Designing a minibinder for an archaeal HIT domain protein

The target is a HIT domain-containing protein from a Thermoplasmata archaeon.

Target sequence: MPPGTPSAEPCIFCDIVAHRAPAYLVYEDAEAIAFLDIFPFTRGHLLVVPRHHVPRLTDLAPEEHAPYIRALATICRRAERLSPDYNVTLNQGAAAGQIVFHLHFHVIPRYGEANPFTPSARRRLSEEEARALVAELSPP

Starting minibinder: SQYDREFAAMVDSYIEQFKSLKKEMKSGILDQILEVLRQARAAKTKAEKLRKMREFSRLYHKLYLDYPKQLEREKREKQQ

Backbone model:
């Protein structure tokens, strides 16, 4: 939600943070939660979400920056179990491709394929693939 | 205006994304998303564009919540 917007609409990532909605979780701590994107660009596409609901990185309080980046780095290390190469991206604002207005980084493993950032590249995550990924990406 | 051109390009990208997803799954919510995106593309004012994008976001929230149930329905249908 842009600054100056009325009361926030219901937020799916807030619901996931509060465990009110299901998600394929691979990590959580006091600062952040990470789970599989159900419409991934590539296998193992992860979302890294701060528990605090703010729409933009610039809305996150400065003291929350370091803990959030530490969580992101942890998830990047988990993604390295799938591939040594991955994109870390942030879409800030609707024009940049943000659909859910709760701050989140994408961690998108790469496997040598053509450009996965095309509109038609998104696909749905099957339950079978999700279970395999959760097992692979969770702590041993 | 530049805003109008950039907005149209963004909406066209979303339309393509959700059309592609529709090829993989049946969902009335996907049909509603595509209709709202078409309306956003046709909107004349910035206020109406924003209103439609908020509606799109709410529908995406619903799609996300419905997704586990959609997977379970498809699993049962395939077993028949």
């Amino acid at each position: 939600m842009p600054p100056g917007t009325p009361s926030a609409e219901p937020c799916i990532f807030c619901d996931i943070v509060a465990h009110r909605a299901p998600a394929y979780l691979v990590y959580e701590d006091a600062e952040a939660i990470a789970f599989l994107d159900i419409f991934p660009f590539t296998r193992g596409h992860l979302l890294v979400v701060p528990r605090h609901h703010v729409p933009r990185l610039t809305d996150l309080a400065p003291e929350e920056h370091a803990p959030y980046i530490r969580a992101l780095a942890t998830i990047c290390r988990r993604a390295e179990r799938l591939s040594p190469d991955y994109n870390v991206t942030l879409n800030q604002g609707a024009a940049a491709g943000q659909i859910v207005f709760h701050l989140h980084f994408h961690v998108i493993p790469r496997y040598g394929e053509a450009n996965p950032f095309t509109p038609s590249a998104r696909r749905r995550l099957s339950e079978e693939e999700a279970r395999a990924l959760v097992a692979e990406l969770s702590p041993p | 205006s530049q805003y109008d051109r950039e907005f149209a390009a963004m909406v066209d990208s979303y339309i393509e994304q959700f059309k592609s997803l529709k090829k993989e799954m049946k969902s009335g919510i996907l049909d509603q998303i595509l209709e709202v995106l078409r309306q956003a593309r046709a909107a004349k004012t910035k206020a109406e564009k924003l209103r439609k994008m908020r509606e799109f976001s709410r529908l995406y929230h619903k799609l996300y919540l419905d997704y586990p149930k959609q997977l379970e329905r498809e699993k049962r249908e395939k077993q028949q």

All structures and binding effects here are computed predictions that experiments would need to confirm.

Does the variant with E24A and F56L gain or lose affinity? It gains a great deal of predicted affinity. In the binder's first helix, Glu24 lay against target Arg123 and hydrogen-bonded to the Arg124 backbone, while alanine only grazes Arg124. In the third helix, Leu56 keeps phenylalanine's contact with target Ile99. Binder Tyr3 and Phe7 now reach target Ala95, so the helices may sit better, though neither mutation can be credited alone. Both carry forward.

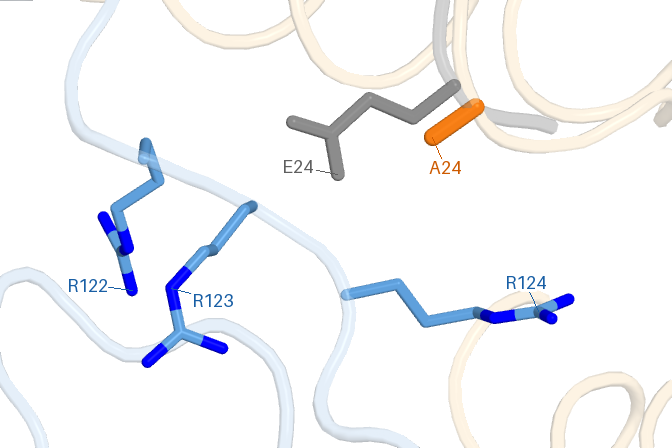
E24A beside target Arg122, Arg123 and Arg124, with the old side chain gray, the new one orange and target residues blue. Only one of the repeated predictions is pictured each time, with dashes for its possible hydrogen bonds; only those that persist from model to model count as bonds in the text.

What's the likely effect of F7N with F18T? Likely a large loss in binding. In the first helix, Asn7 still meets target Ala95, but Thr18 gives up phenylalanine's hold on target Ile99. Binder Tyr60 also slips off target Phe39 and Val100. Replacing greasy rings with small polar groups probably weakens this hydrophobic face.

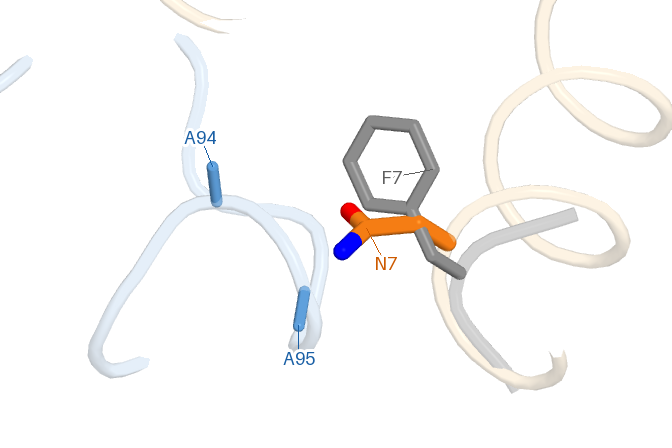
F7N beside target Ala94 and Ala95.

Is binding preserved, improved or reduced following Y64F and Y67M? Predicted binding is reduced. In the third helix, Phe64 retains tyrosine's contacts with target Ile12, Ile16 and Ile38 and adds Pro22. Met67 stays near target Ile38 and Arg124 and picks up Phe39, but loses Tyr24 and the hydrogen bond to the Leu125 backbone. Either mutation could be responsible.

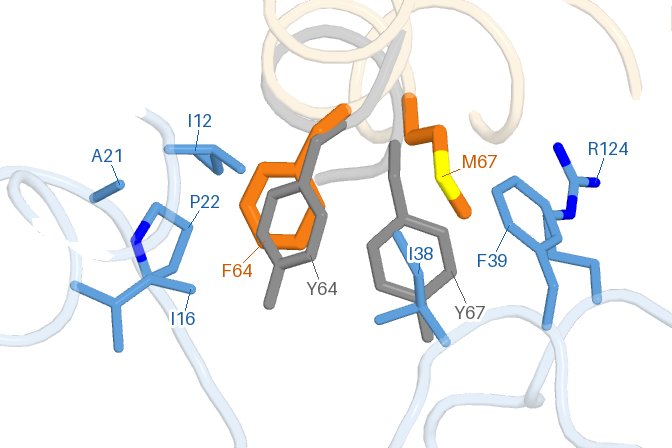
Y64F and Y67M among target Ile12, Ile16, Ile38, Phe39 and Arg124.

Would M53L with E74D make a stronger or weaker binder? Weaker, by prediction. Both third-helix positions keep their partners: Leu53 touches target Ala94, and Asp74 forms a salt bridge with target Arg124. However, binder Tyr3 and Phe7 leave target Ala95, and binder Met10 leaves target Gly97, suggesting that the first helix is unsettled.

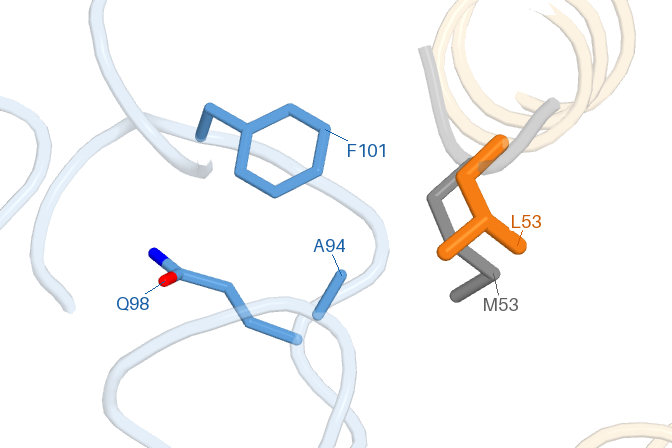
M53L near target Ala94, Gln98 and Phe101.

Is S57N deleterious to binding? No, it is predicted to be neutral. Ser57, in the third helix, hydrogen-bonds to the backbone of target Ile99. Asparagine bonds to the target's Pro10 backbone instead and still touches Phe101, which looks like an even trade. Serine stays.

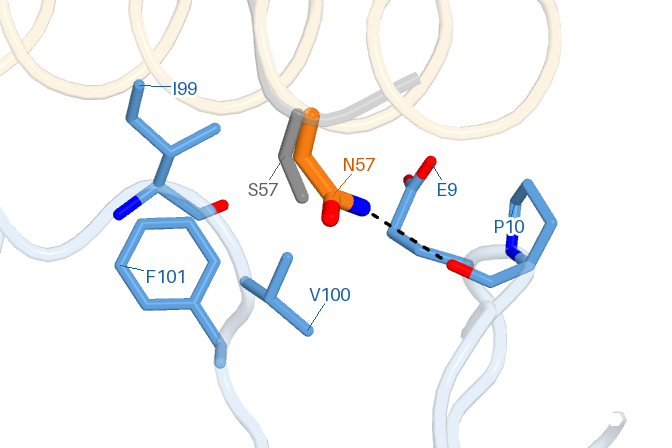
S57N near target Pro10, Ile99 and Phe101.

Is Y64F alone harmful or helpful to the complex? Harmful, in the prediction. Phenylalanine meets the same target residues as tyrosine, Ile12, Ile16 and Ile38, so the contacts don't explain the loss. Removing the hydroxyl is enough to hurt, which may also account for some of the earlier loss alongside Y67M.

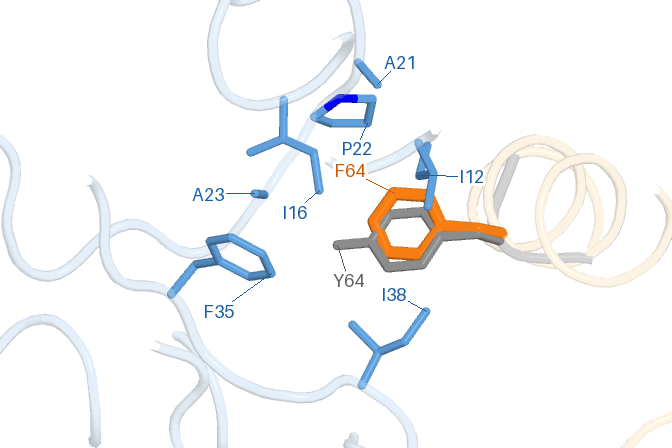
Y64F among target Ile12, Ile16 and Ile38.

Does the variant with F7W and M53L gain or lose affinity? Its predicted affinity falls sharply. Trp7 loses phenylalanine's contact with target Ala95, while Leu53 remains against target Ala94. Binder Tyr3 and Met10 again lose target Ala95 and Gly97. That repetition casts suspicion on M53L, though it is never tested alone, and the bulky tryptophan may add trouble.

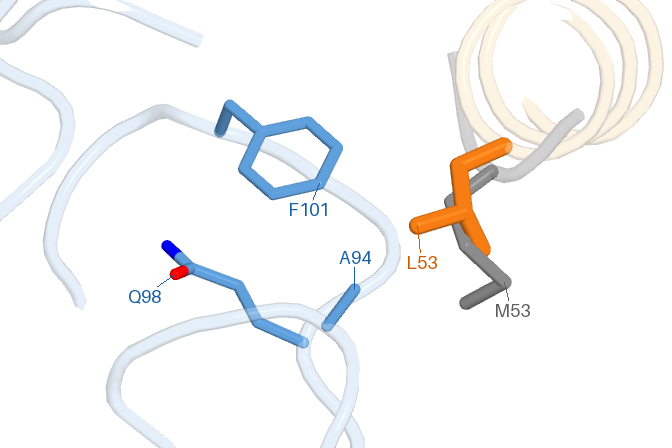
M53L beside target Ala94, Gln98 and Phe101.

What's the likely effect of Y64W? Likely a gain in binding. Tryptophan keeps target Ile12, Ile16 and Ile38 and extends to Phe13, Phe35 and Leu47. Its larger ring plausibly fills this hydrophobic pocket more fully than tyrosine or phenylalanine. Binder Tyr60 also gains a hydrogen bond to target Arg122. Y64W joins the best design so far.

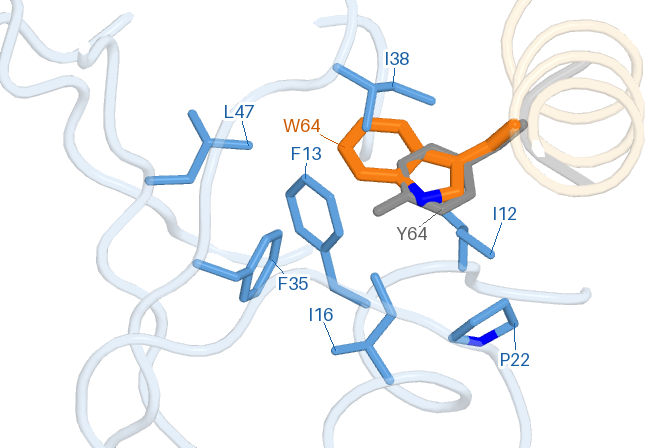
Y64W among target Ile12, Phe13, Ile16, Phe35, Ile38 and Leu47.

Is binding preserved, improved or reduced following S20F? It is predicted to be preserved. Ser20, in the first helix, hydrogen-bonds to the target backbone at Ser120 and Arg122, whereas phenylalanine simply rests against Ser120. The ring's surface contact may offset the lost bonds, but serine is kept.

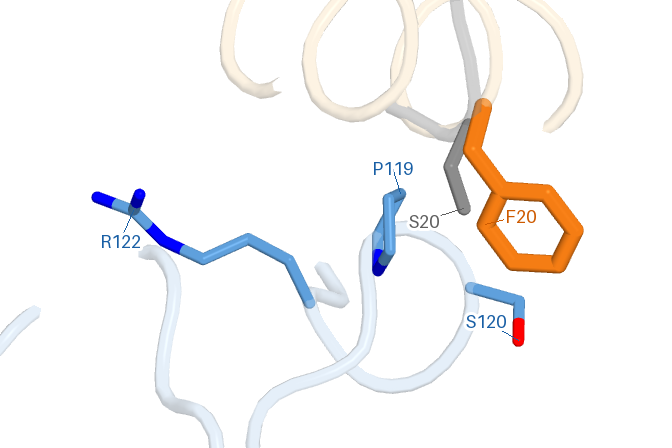
S20F near target Pro119, Ser120 and Arg122.

Would Q17M make a stronger or weaker binder? Neither; predicted binding is comparable. In the first helix, methionine keeps glutamine's contacts with target Pro119 and Arg122 but loses Phe41 and the hydrogen bond to Arg122. That bond seems dispensable, and the mutation is not adopted.

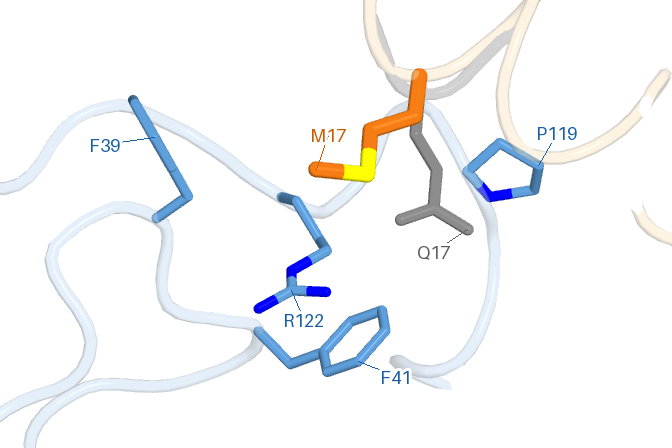
Q17M near target Phe41, Pro119 and Arg122.

Is P68F deleterious to binding? No, it is predicted to be advantageous. Pro68, in the third helix, only brushes target Pro22. Phenylalanine spreads across the target's Pro22, Ala23, Tyr24 and Ile38, probably burying more nonpolar surface, and removing proline may also steady the helix. Binder Trp64 leaves target Phe13 and Leu47 but hydrogen-bonds to the Pro22 backbone, while binder Tyr67 bonds to target Tyr24. P68F carries forward.

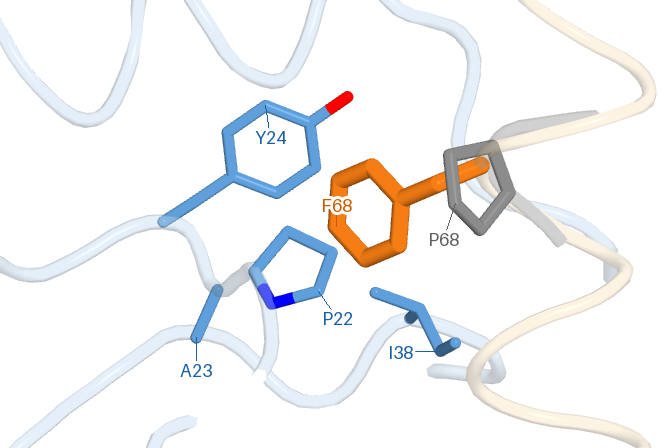
P68F beside target Pro22, Ala23, Tyr24 and Ile38.

Is W64Y with Q70N harmful or helpful? Neither; the pair is predicted to be roughly neutral. Tyr64 loses target Phe35 but keeps Ile12, Ile16, Ile38 and the bond to the Pro22 backbone. Farther along the helix, Asn70 is as marginal to target Arg124 as glutamine was. With binder Phe68 present, tryptophan's extra size may matter less, though the second mutation clouds the comparison. Trp64 and Gln70 stay.

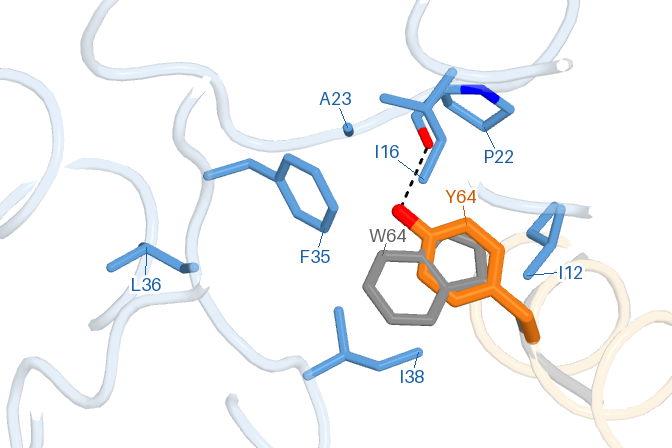
W64Y among target Ile12, Ile16, Pro22, Phe35 and Ile38.

Does the Y67F variant gain or lose affinity? Neither; predicted affinity is essentially unchanged. Without the hydroxyl, the hydrogen bonds to target Tyr24 and the Leu125 backbone disappear, but the ring still lies against Ile38, Phe39, Arg124 and Leu125. The ring thus seems to do most of the work. Tyrosine remains.

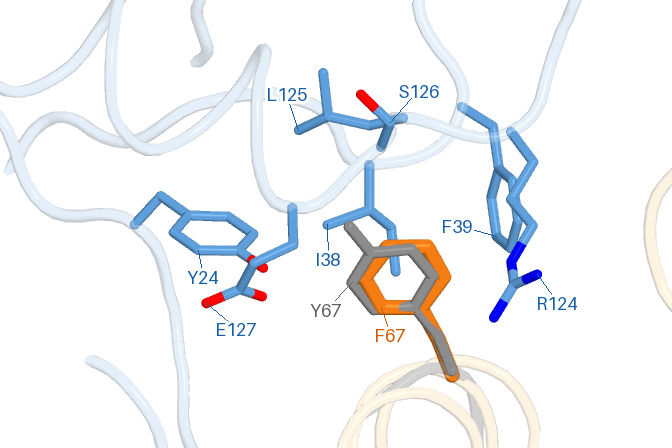
Y67F among target Tyr24, Ile38, Phe39, Arg124 and Leu125.

What's the likely effect of F18Y? Likely no real change in binding. Phe18 sits against target Ile99, while tyrosine only skims Ile99 and Arg122. Loosening this contact appears tolerable, so its loss alone may not explain the earlier drop with F7N and F18T. Phenylalanine is retained.

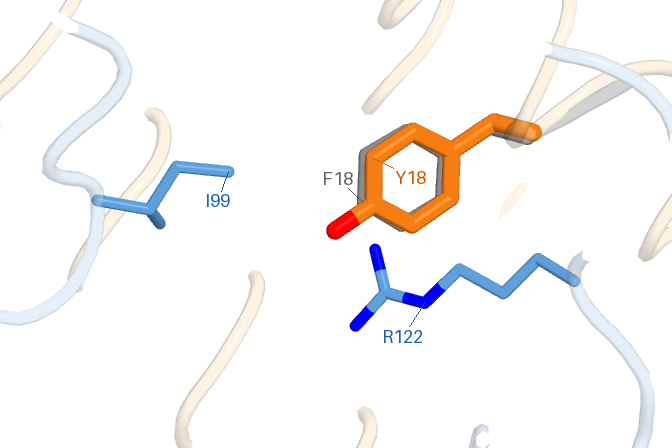
F18Y near target Ile99 and Arg122.

Is binding preserved, improved or reduced following M10K and E16R? Preserved, as modelled. In the first helix, Lys10 keeps target Gly97 and trades Ala95 for Ala96, while Arg16 touches target Pro119 as glutamate did. Neither forms a salt bridge, so their long stems probably just substitute for the old ones. Both are set aside.

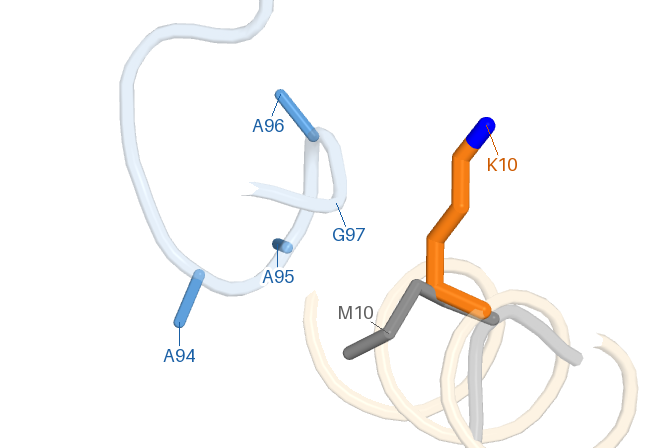
M10K beside target Ala95, Ala96 and Gly97.

Would Q17W make a stronger or weaker binder? Neither; predicted binding is much as before. Tryptophan reaches target Phe39 and Ile99 and stays by Pro119 and Arg122, but gives up Phe41 and glutamine's hydrogen bond. As with methionine, nonpolar contact seems to replace the polar one without profit, so Gln17 stays.

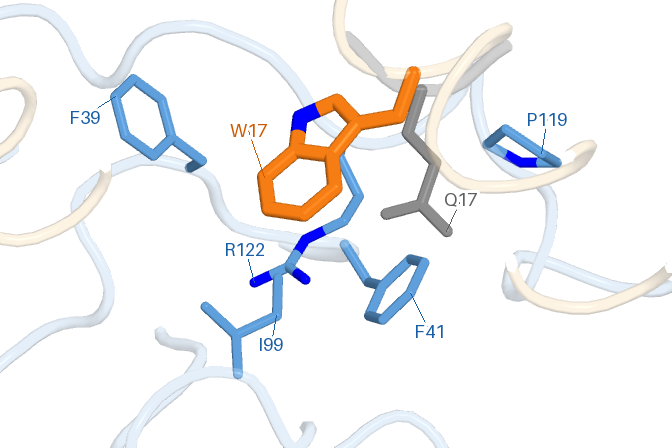
Q17W among target Phe39, Phe41, Ile99, Pro119 and Arg122.

Is E74K deleterious to binding? No, the prediction is neutral. Reversing the charge breaks the salt bridge with target Arg124 and leaves lysine without a stable partner. Near the end of the third helix, that bridge is probably exposed to water and worth little. Glu74 is kept.

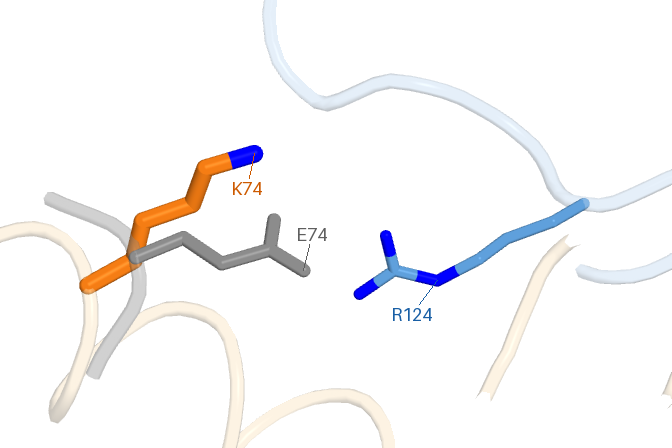
E74K near target Arg124.

Is L71R harmful or helpful to the complex? Neither; it is predicted to be roughly neutral. Leu71, in the third helix, touches target Glu127. Arginine adds contact with target Ser126 and a hydrogen bond to the Leu125 backbone, but brings its positive charge near Arg124. These effects may cancel, and leucine stays.

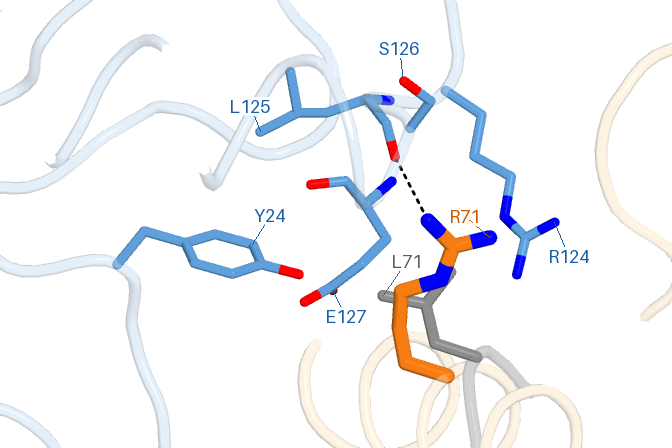
L71R near target Arg124, Leu125, Ser126 and Glu127.

The best design overall carries E24A, F56L, Y64W and P68F. It is predicted to bind far better than the starting design, with a confidently modelled interface.

Final sequence: SQYDREFAAMVDSYIEQFKSLKKAMKSGILDQILEVLRQARAAKTKAEKLRKMRELSRLYHKLWLDYFKQLEREKREKQQ

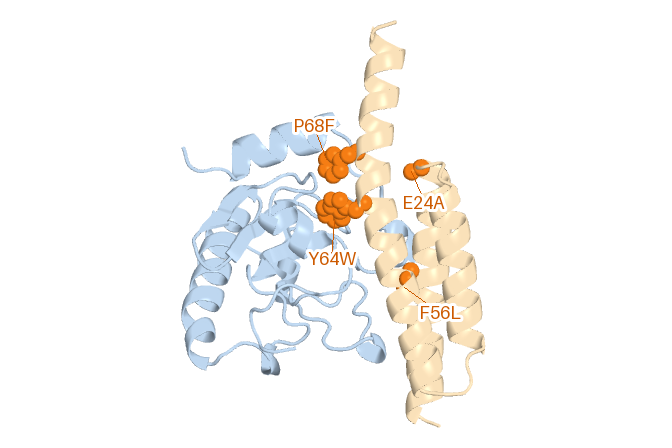
The final complex, with the target pale blue, the binder pale orange and side chains that differ from the start as orange spheres.

The predictions favor a broad hydrophobic face with aromatic rings along the binder's third helix. Position 64 does best with tryptophan, or perhaps tyrosine once Phe68 is present, against target Ile12, Ile16 and Ile38. Position 68 favors phenylalanine over proline to cover the target's Pro22 to Tyr24, and position 67 accepts either tyrosine or phenylalanine beside target Ile38 and Phe39.

Around target Ile99, the favored design places Tyr14, Phe18, Leu56 and Tyr60, with Leu56 arriving together with the small Ala24. Binder Phe7 and Met53 lie against target Ala95 and Ala94. Binder Tyr14, Tyr60 and His61, which bonds to target Asp15, are never varied, so their importance is untested.

The predictions argue against phenylalanine at binder position 64 and, less specifically, against the paired changes that replace Phe7 or Met53. Swapping hydrogen bonds or charges at binder positions 17, 20, 57, 71 and 74 makes little difference. This target appears to reward well-fitted nonpolar surface more than extra polar contacts.